Designing a minibinder for an Escherichia coli iron ABC transporter periplasmic-binding protein

How does a small protein cover a surface that mixes oily side chains with polar and charged ones? Hiding a leucine or proline from water is generally favorable, but a polar group that loses its water needs another partner. That is the problem posed by our target, an iron ABC transporter periplasmic-binding protein from Escherichia coli.

Here is the target sequence: MSLTRRRFTQILASTLFLHHLPSFAQSVKFWASRTLPEAQNITRIVSAGAPADLLLLAVAPEKMVGFSSFDFARQALIPLPEHIRQFPRLGRLAGRASTLSLEGLMALHPDLVVDCGNTDETWISQARQVSEQTQIPWLLLNGKLEQSAEQLTTLGKTLGEEHRAAETSQSRQPLRW

And here is our starting binder, 78 residues long with four helices: ESLIDALDDEEFERFMNVVFAVGKLKGVSPKEVKKYFKKLKKLSGDDKNDYALNLFKFHVAVLYFPSEEEAKKFLGLD

Folding the sequences together gives this model.
């Protein structure tokens, strides 16, 4: 089967060099489950951990079901809109000391899980397994510092929020209180 | 319990990488980002956690204020 012009998941972004450079080291930018919804159909996102909480807060806070790791309801000095400040702390899905069970995740009825962490094959395999078990679409972003632009670009494209994910030195439009 | 204290070292690093990414996205100068990163690396224990929390609050504030200077004034960081 040809892979040309496929709308395939981009687990490993390669160019012409894949066939000629077996020693070529390439940082995997992200992994996505086989099927992602169209951006306009993504309205309920669960964050898997603290890094993804902050990415979603910057790009599409209106699509978040809650925070995985933060409870801001009692922290009046953090400059968040009231409806975001009242987001529940849902617990962490991934890693050690997980505090949100897979049953709890499914009960939230998300149409996407976003995680930001490691993108080696072990981490991807674990994410794939959970996504297939729960039938929930999954996006795993690479949390390395050198991947920061790719984190935001990939998330913005996935959610149809490319404008919010673009870097700019120009004046930003403040969110309302 | 501190917002940051619940993170292990690897998750803390990934979280702070995202803090800096959001800052760059919202126009925090590259020079300031490098300065914050260097200071964070020199700190340990409670001082590191306190500084990281303040950096987090600052980078959340730049989502809602029209300039870095106004975000600093709101948080008392001038």

Every structure here is predicted, and every verdict on binding is computed from those structures rather than measured. We compare each variant with its parent, the best design so far.

1. Seemingly, the Phe37Tyr variant has a higher predicted affinity for the target than its parent. Phe37, in the binder's second helix, rests against target Leu145, whereas the tyrosine has no lasting contact. A salt bridge from binder Asp8 to target Arg96 also disappears. These losses do not explain the gain, but Tyr37 is carried forward.

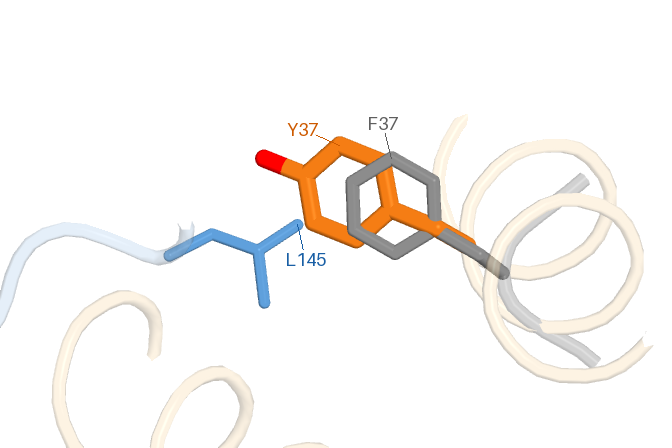
Phe37Tyr, with the old side chain in gray, the new one in orange and target Leu145 in blue. Each close-up shows one of several predicted models, with close polar atoms joined by dashes; a bond that most other predictions lack is treated as absent in the text.

2. The thing to know about Arg14Ser is that it strengthens the modelled interaction. In the binder's first helix, arginine reaches across target Pro51, Gly117, Trp123 and Gly143. Serine touches only Pro51, and binder Glu10 now meets target Asn118. Perhaps a bulky positive side chain with no salt bridge costs more here than its contacts repay. Ser14 stays.

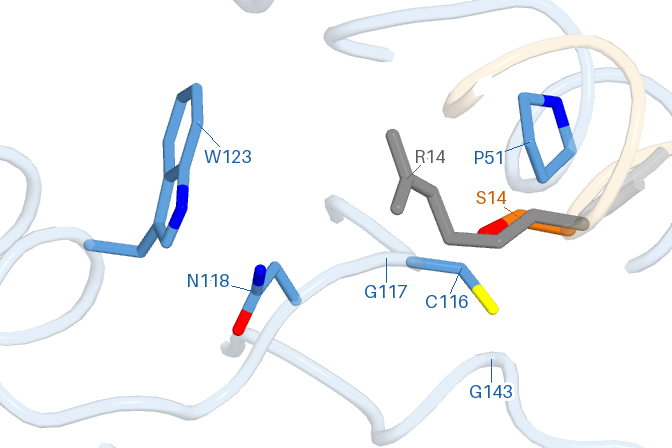
Arg14Ser beside target Pro51, Gly117, Asn118, Trp123 and Gly143.

3. For Ser14Phe/Val33Ile/Tyr64Phe/Phe74Ala, predicted affinity is sharply down. In the parent, Ser14 touches target Pro51, Tyr64 lies against target Leu80 and Pro81, Phe74 covers target Pro79, and Val33 has no regular partner. The variant cannot be placed reliably on the target, so we have no new contacts to read, and we cannot single out one mutation. The parent stands.

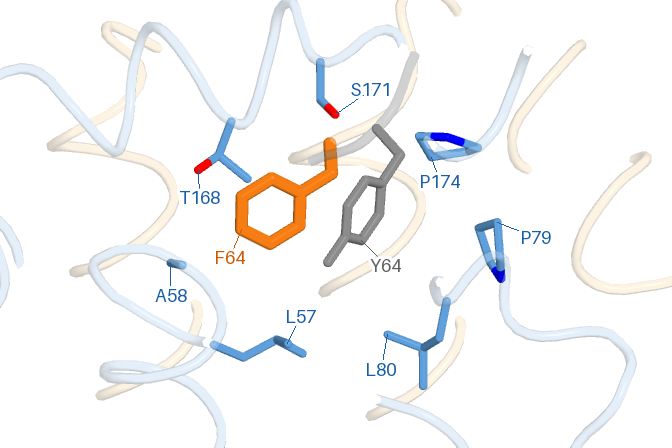
Tyr64Phe, with the variant laid onto the parent's pose, near target Leu57, Ala58, Pro79 and Leu80.

4. The Tyr64Phe variant is one to drop: it is predicted to bind far worse. Removing just a hydroxyl from the third-helix ring that meets target Leu80 and Pro81 leaves no dependable bound arrangement. This mutation could therefore account for the previous result, although the parent's contacts do not show why the hydroxyl matters.

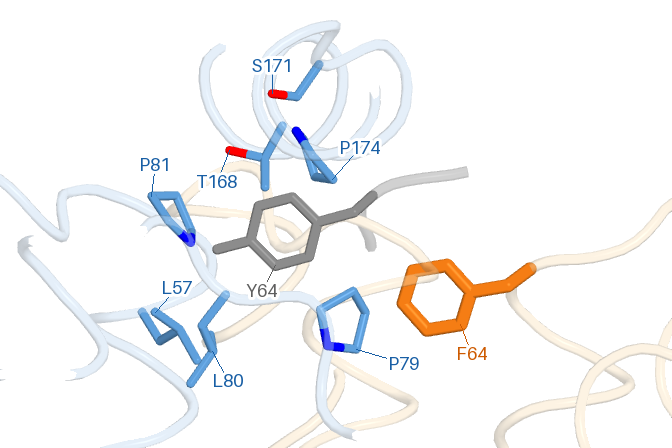
Tyr64Phe overlaid on the parent's pose, among target Leu57, Pro79, Leu80 and Pro81.

5. The Val62Arg variant's computed affinity appears far lower than the parent's. Val62, in the binder's third helix, makes no sustained target contact, yet with arginine there the binder's placement becomes uncertain. A long, charged side chain might disturb the binder's own packing, but the contacts offer no explanation. We keep valine.

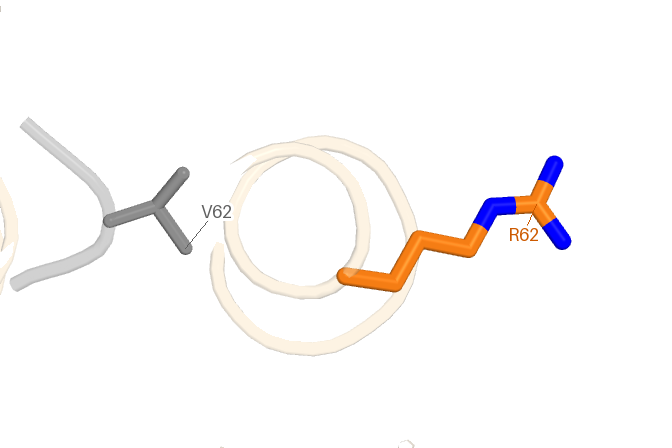
Val62Arg laid onto the parent's pose, with no target residue close enough to draw.

6. What to know about Val18Trp is that it greatly weakens the predicted interaction. Val18, in the binder's first helix, nestles among target Pro51, Leu54 and Leu55, and with tryptophan no convincing complex forms. Both side chains are hydrophobic, so the likely trouble is fitting a double ring into a space that suits valine. Val18 remains.

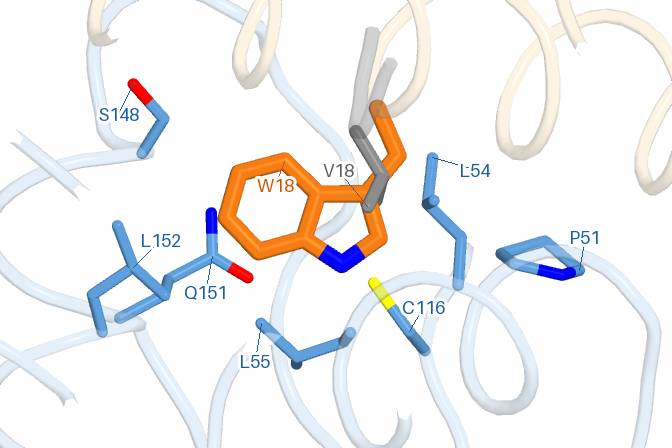
Val18Trp among target Pro51, Leu54, Leu55 and Leu152.

7. For Ala6Ser/Phe56Met/Tyr64Phe, predicted affinity is up. The binder shifts, and its position 64 adds target Leu57 and Ile84 to Leu80 and Pro81. Binder position 56 trades target Leu54 and Phe72 for Ile78, while position 6 still only grazes target Arg92. Target Lys144 gains a salt bridge to binder Glu13 and a backbone hydrogen bond with binder Glu10, though Glu10 and Asn17 of the binder lose some packing. So Tyr64Phe, harmful alone, is accepted in company, possibly because the shift gives the ring a more hydrophobic seat. All three mutations go forward.

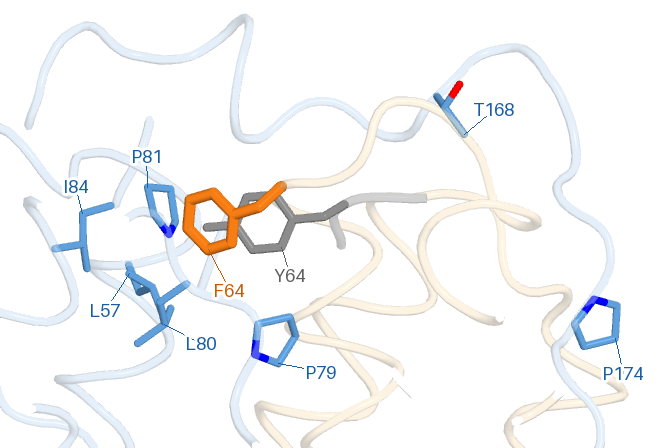
Tyr64Phe with target Leu57, Pro79, Leu80, Pro81 and Ile84.

8. The Phe15Glu variant gets dropped, with far worse predicted binding. Phe15, in the binder's first helix, fits against target Ala50, Pro51, Leu54 and Phe70; the glutamate variant has no trustworthy position. It probably pays twice, losing the ring's packing and bringing a charge into a nonpolar patch.

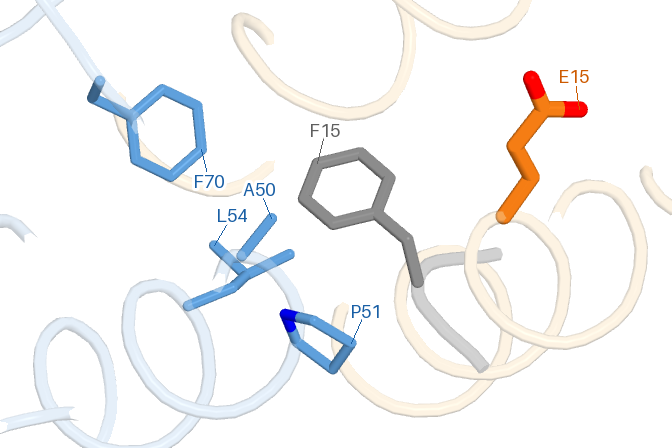
Phe15Glu overlaid on the parent's pose, facing target Ala50, Pro51, Leu54 and Phe70.

9. Seemingly, Lys24Arg has about the same computed affinity as the parent. The first-helix lysine hydrogen-bonds to the backbone of target Gln147 and touches Ser148, while arginine merely brushes target Glu167. Binder Asn17 and Ala21 gain contacts as Glu10, Glu11 and Glu13 lose some. The exchanges may cancel, and the parent stays.

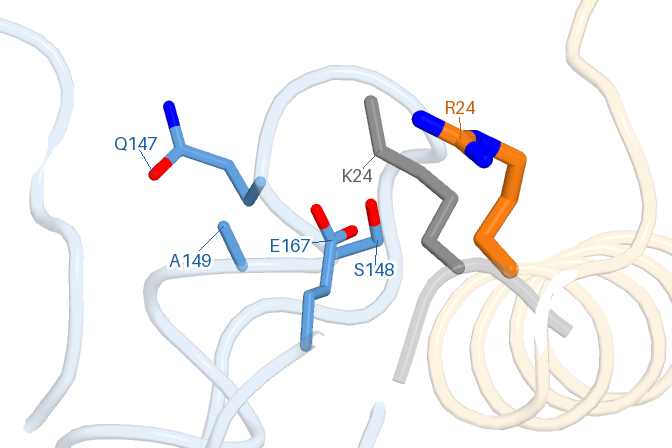
Lys24Arg near target Gln147, Ser148 and Glu167.

10. The point about Glu13Leu/Gly27Phe/Phe65Tyr/Glu68Ala is that it severely weakens the modelled interaction. In the parent, Glu13 forms a salt bridge with target Lys144, Gly27 and Glu68 hydrogen-bond to the target backbone at Arg172 and Gln173 respectively, and Phe65 touches target Pro79. The variant cannot be positioned with confidence. Lost polar partners or a ring replacing a loop glycine could be responsible, but nothing separates them. We keep none.

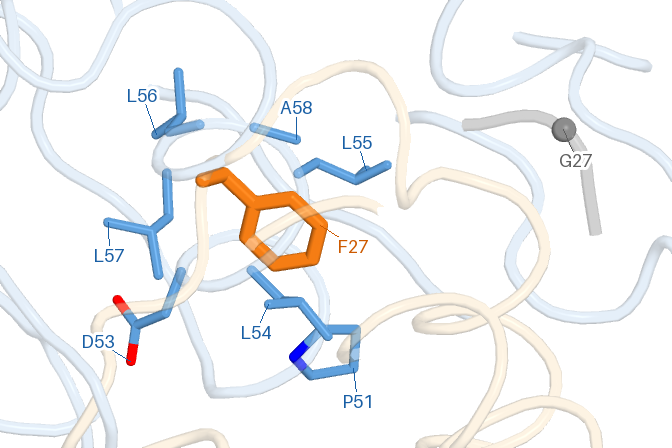
Gly27Phe laid onto the parent's pose, with target Pro51, Leu54, Leu55, Leu57 and Ala58.

11. With Leu55Trp, computed affinity goes steeply down. Leu55, in the binder's third helix, leans on target Trp177, but the larger tryptophan finds no steady partner. The binder shifts, and its Glu10 and Glu13 let go of target Lys144. New packing by binder Asn17 and Phe20 apparently fails to compensate, and we retain leucine.

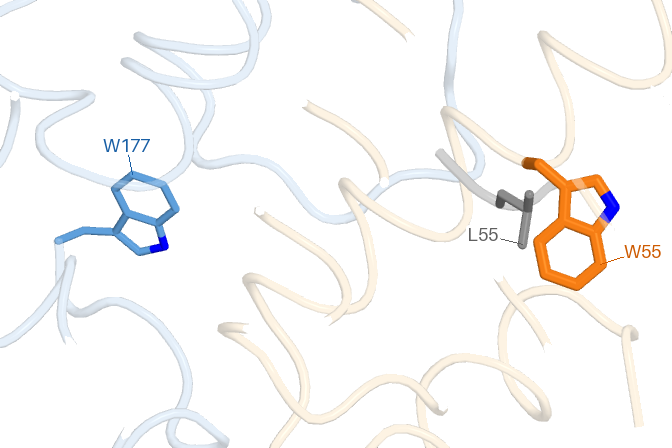
Leu55Trp beside target Trp177.

12. The Glu11Lys/Lys24Tyr/Tyr36Arg variant is a discard, expected to bind far worse. Reversing the charge at binder position 11 swaps a salt bridge with target Arg92 for one with Asp115. Binder positions 24 and 36 lose their hydrogen bonds to the target backbone at Gln147 and Leu175. The binder also moves, breaking its salt bridge to target Lys144. One new charge pair seems a poor exchange, though no single mutation can be blamed.

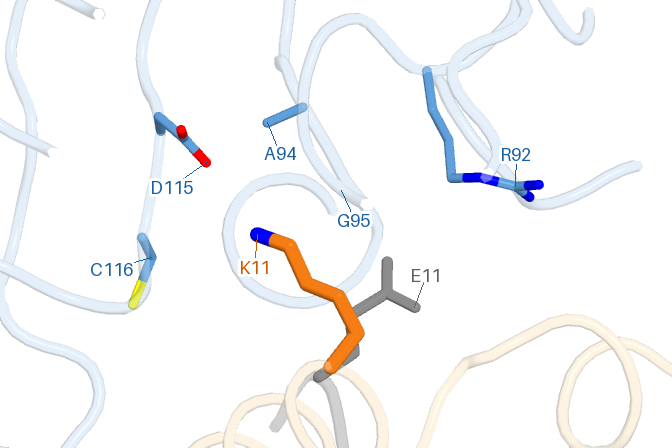
Glu11Lys with target Arg92 and Asp115.

13. The Leu53Glu/Phe65Leu variant's predicted affinity looks higher than the parent's. Binder position 53, previously without a steady contact, now skims target Gln75. Leu65, in a binder loop, covers target Pro79 as phenylalanine does, and neighboring Phe64 gains target Trp177. A smaller neighbor may help that ring settle, but we cannot divide the credit. Both mutations enter the parent.

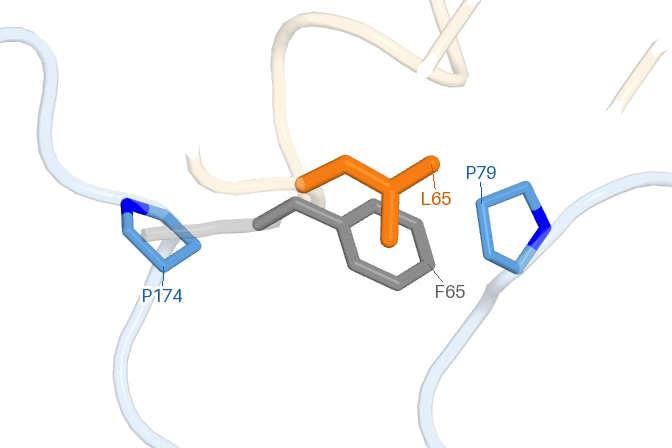
Phe65Leu near target Pro79 and Pro174.

14. The thing to know about Asp8Glu/Leu65Met is that it leaves the predicted interaction about as it is. In the binder's opening loop, Asp8 hardly reaches target Arg96, while the longer glutamate forms a salt bridge. Binder position 65 keeps target Pro79, and binder Phe74 loses target Ile78. Salt bridges compete with water, which may limit the benefit here. Neither mutation is kept.

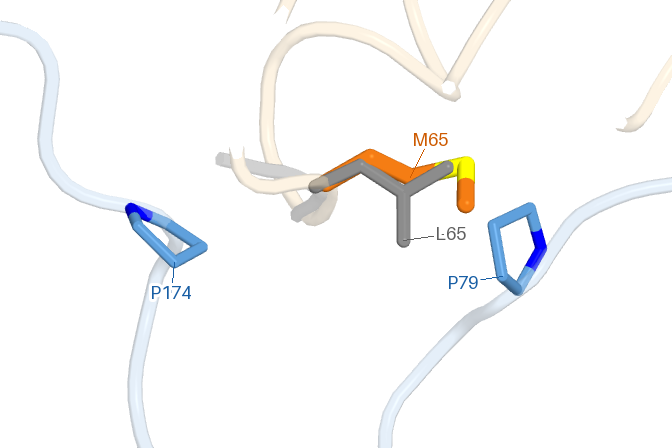
Leu65Met near target Pro79 and Pro174.

15. For Val18Glu/Ala21Lys/Met56Gln, the affinity prediction is heavily down. In the parent, Val18 sits among target Pro51, Leu54 and Leu55, Ala21 meets target Ser148, and Met56 grazes target Ile78. No reliable complex emerges for the variant. A charge in the oily seat of Val18 is a plausible cause, though it is not tested alone. The parent stands.

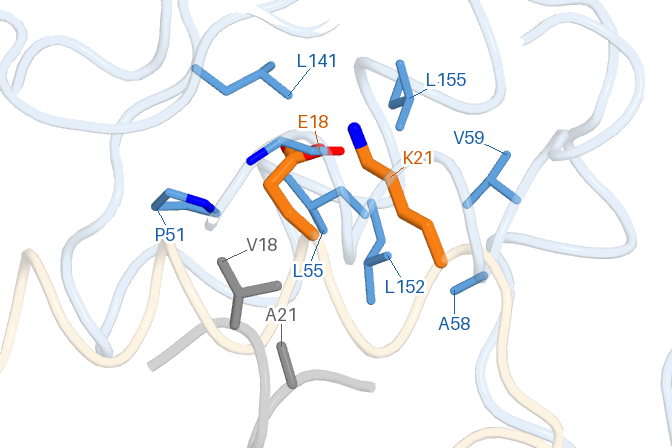
Val18Glu and Ala21Lys overlaid on the parent's pose, near target Pro51, Leu55, Ala58 and Leu152.

16. The Glu70Ala variant brings no real gain or loss in predicted binding. Neither side chain at this fourth-helix position holds on to the target, which fits the result, although binder Leu3 picks up target Ala50. We stay with glutamate.

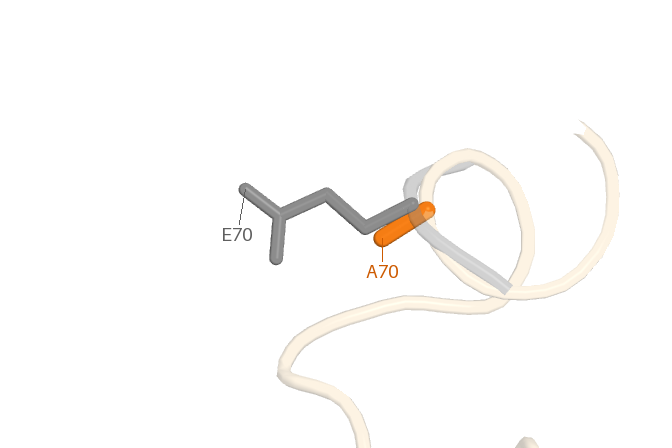
Glu70Ala, with no target residue near enough to draw.

17. Seemingly, the Leu3Ala/Val22Ile/Lys24Leu/Phe74Ala variant has a higher computed affinity than its parent. Binder Ile22, one carbon larger, adds target Leu54 to Ala58, while binder Val19 loses Leu54. Binder Ala3 preserves contact with target Ser69 and Phe70, and position 24 gives up its faint contacts. Binder Phe74 spans target Leu77, Ile78 and Pro79, but alanine only brushes Leu77; meanwhile binder Met56 gains target Phe72. Redistributed hydrophobic packing may explain the gain, and all four mutations are kept as a set.

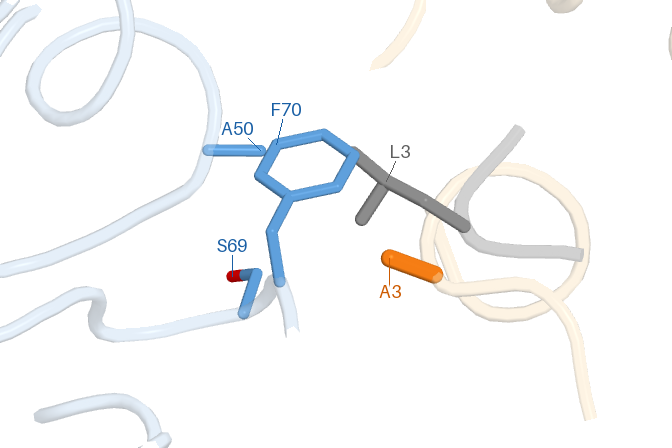
Leu3Ala beside target Ala50, Ser69 and Phe70.

That last variant is our best overall, with a confidently modelled interface and far better predicted binding than the starting design.

Here is its sequence: ESAIDSLDDEEFESFMNVVFAIGLLKGVSPKEVKKYYKKLKKLSGDDKNDYAENLMKFHVAVLFLPSEEEAKKALGLD

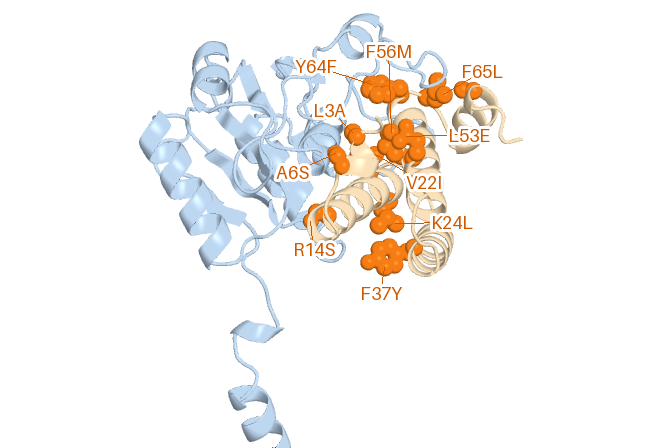
The final complex, with the target in pale blue, the binder in pale orange and side chains that differ from the start as orange spheres.

So what does this target want? The predictions favor two hydrophobic helical faces. On the binder's first helix, that means an aromatic Phe15 and a compact Val18 over target Pro51 and Leu54, followed by aliphatic Ile22 at target Ala58 and Leu25 at target Leu152. On and just after the third helix, binder Met56, Val60, Ala61, Leu63, Phe64 and Leu65 cover the patch around target Leu57, Phe72 and Ile78 through Pro81. Binder position 64 holds a ring throughout, but phenylalanine is favored there only with accompanying changes.

Around these faces, the favored design has a small serine at position 14 and matched polar partners: binder Ser6 and Glu11 with target Arg92, binder Glu10 with target Asn118, and binder Asn17 with the backbone of target Gly143.

The predictions argue against glutamate at binder position 15 and probably at 18, tryptophan at 18 or 55, and arginine at 62. They do not reward every added salt bridge, and they can favor in combination a mutation they reject alone, so judge each side chain in the design that carries it.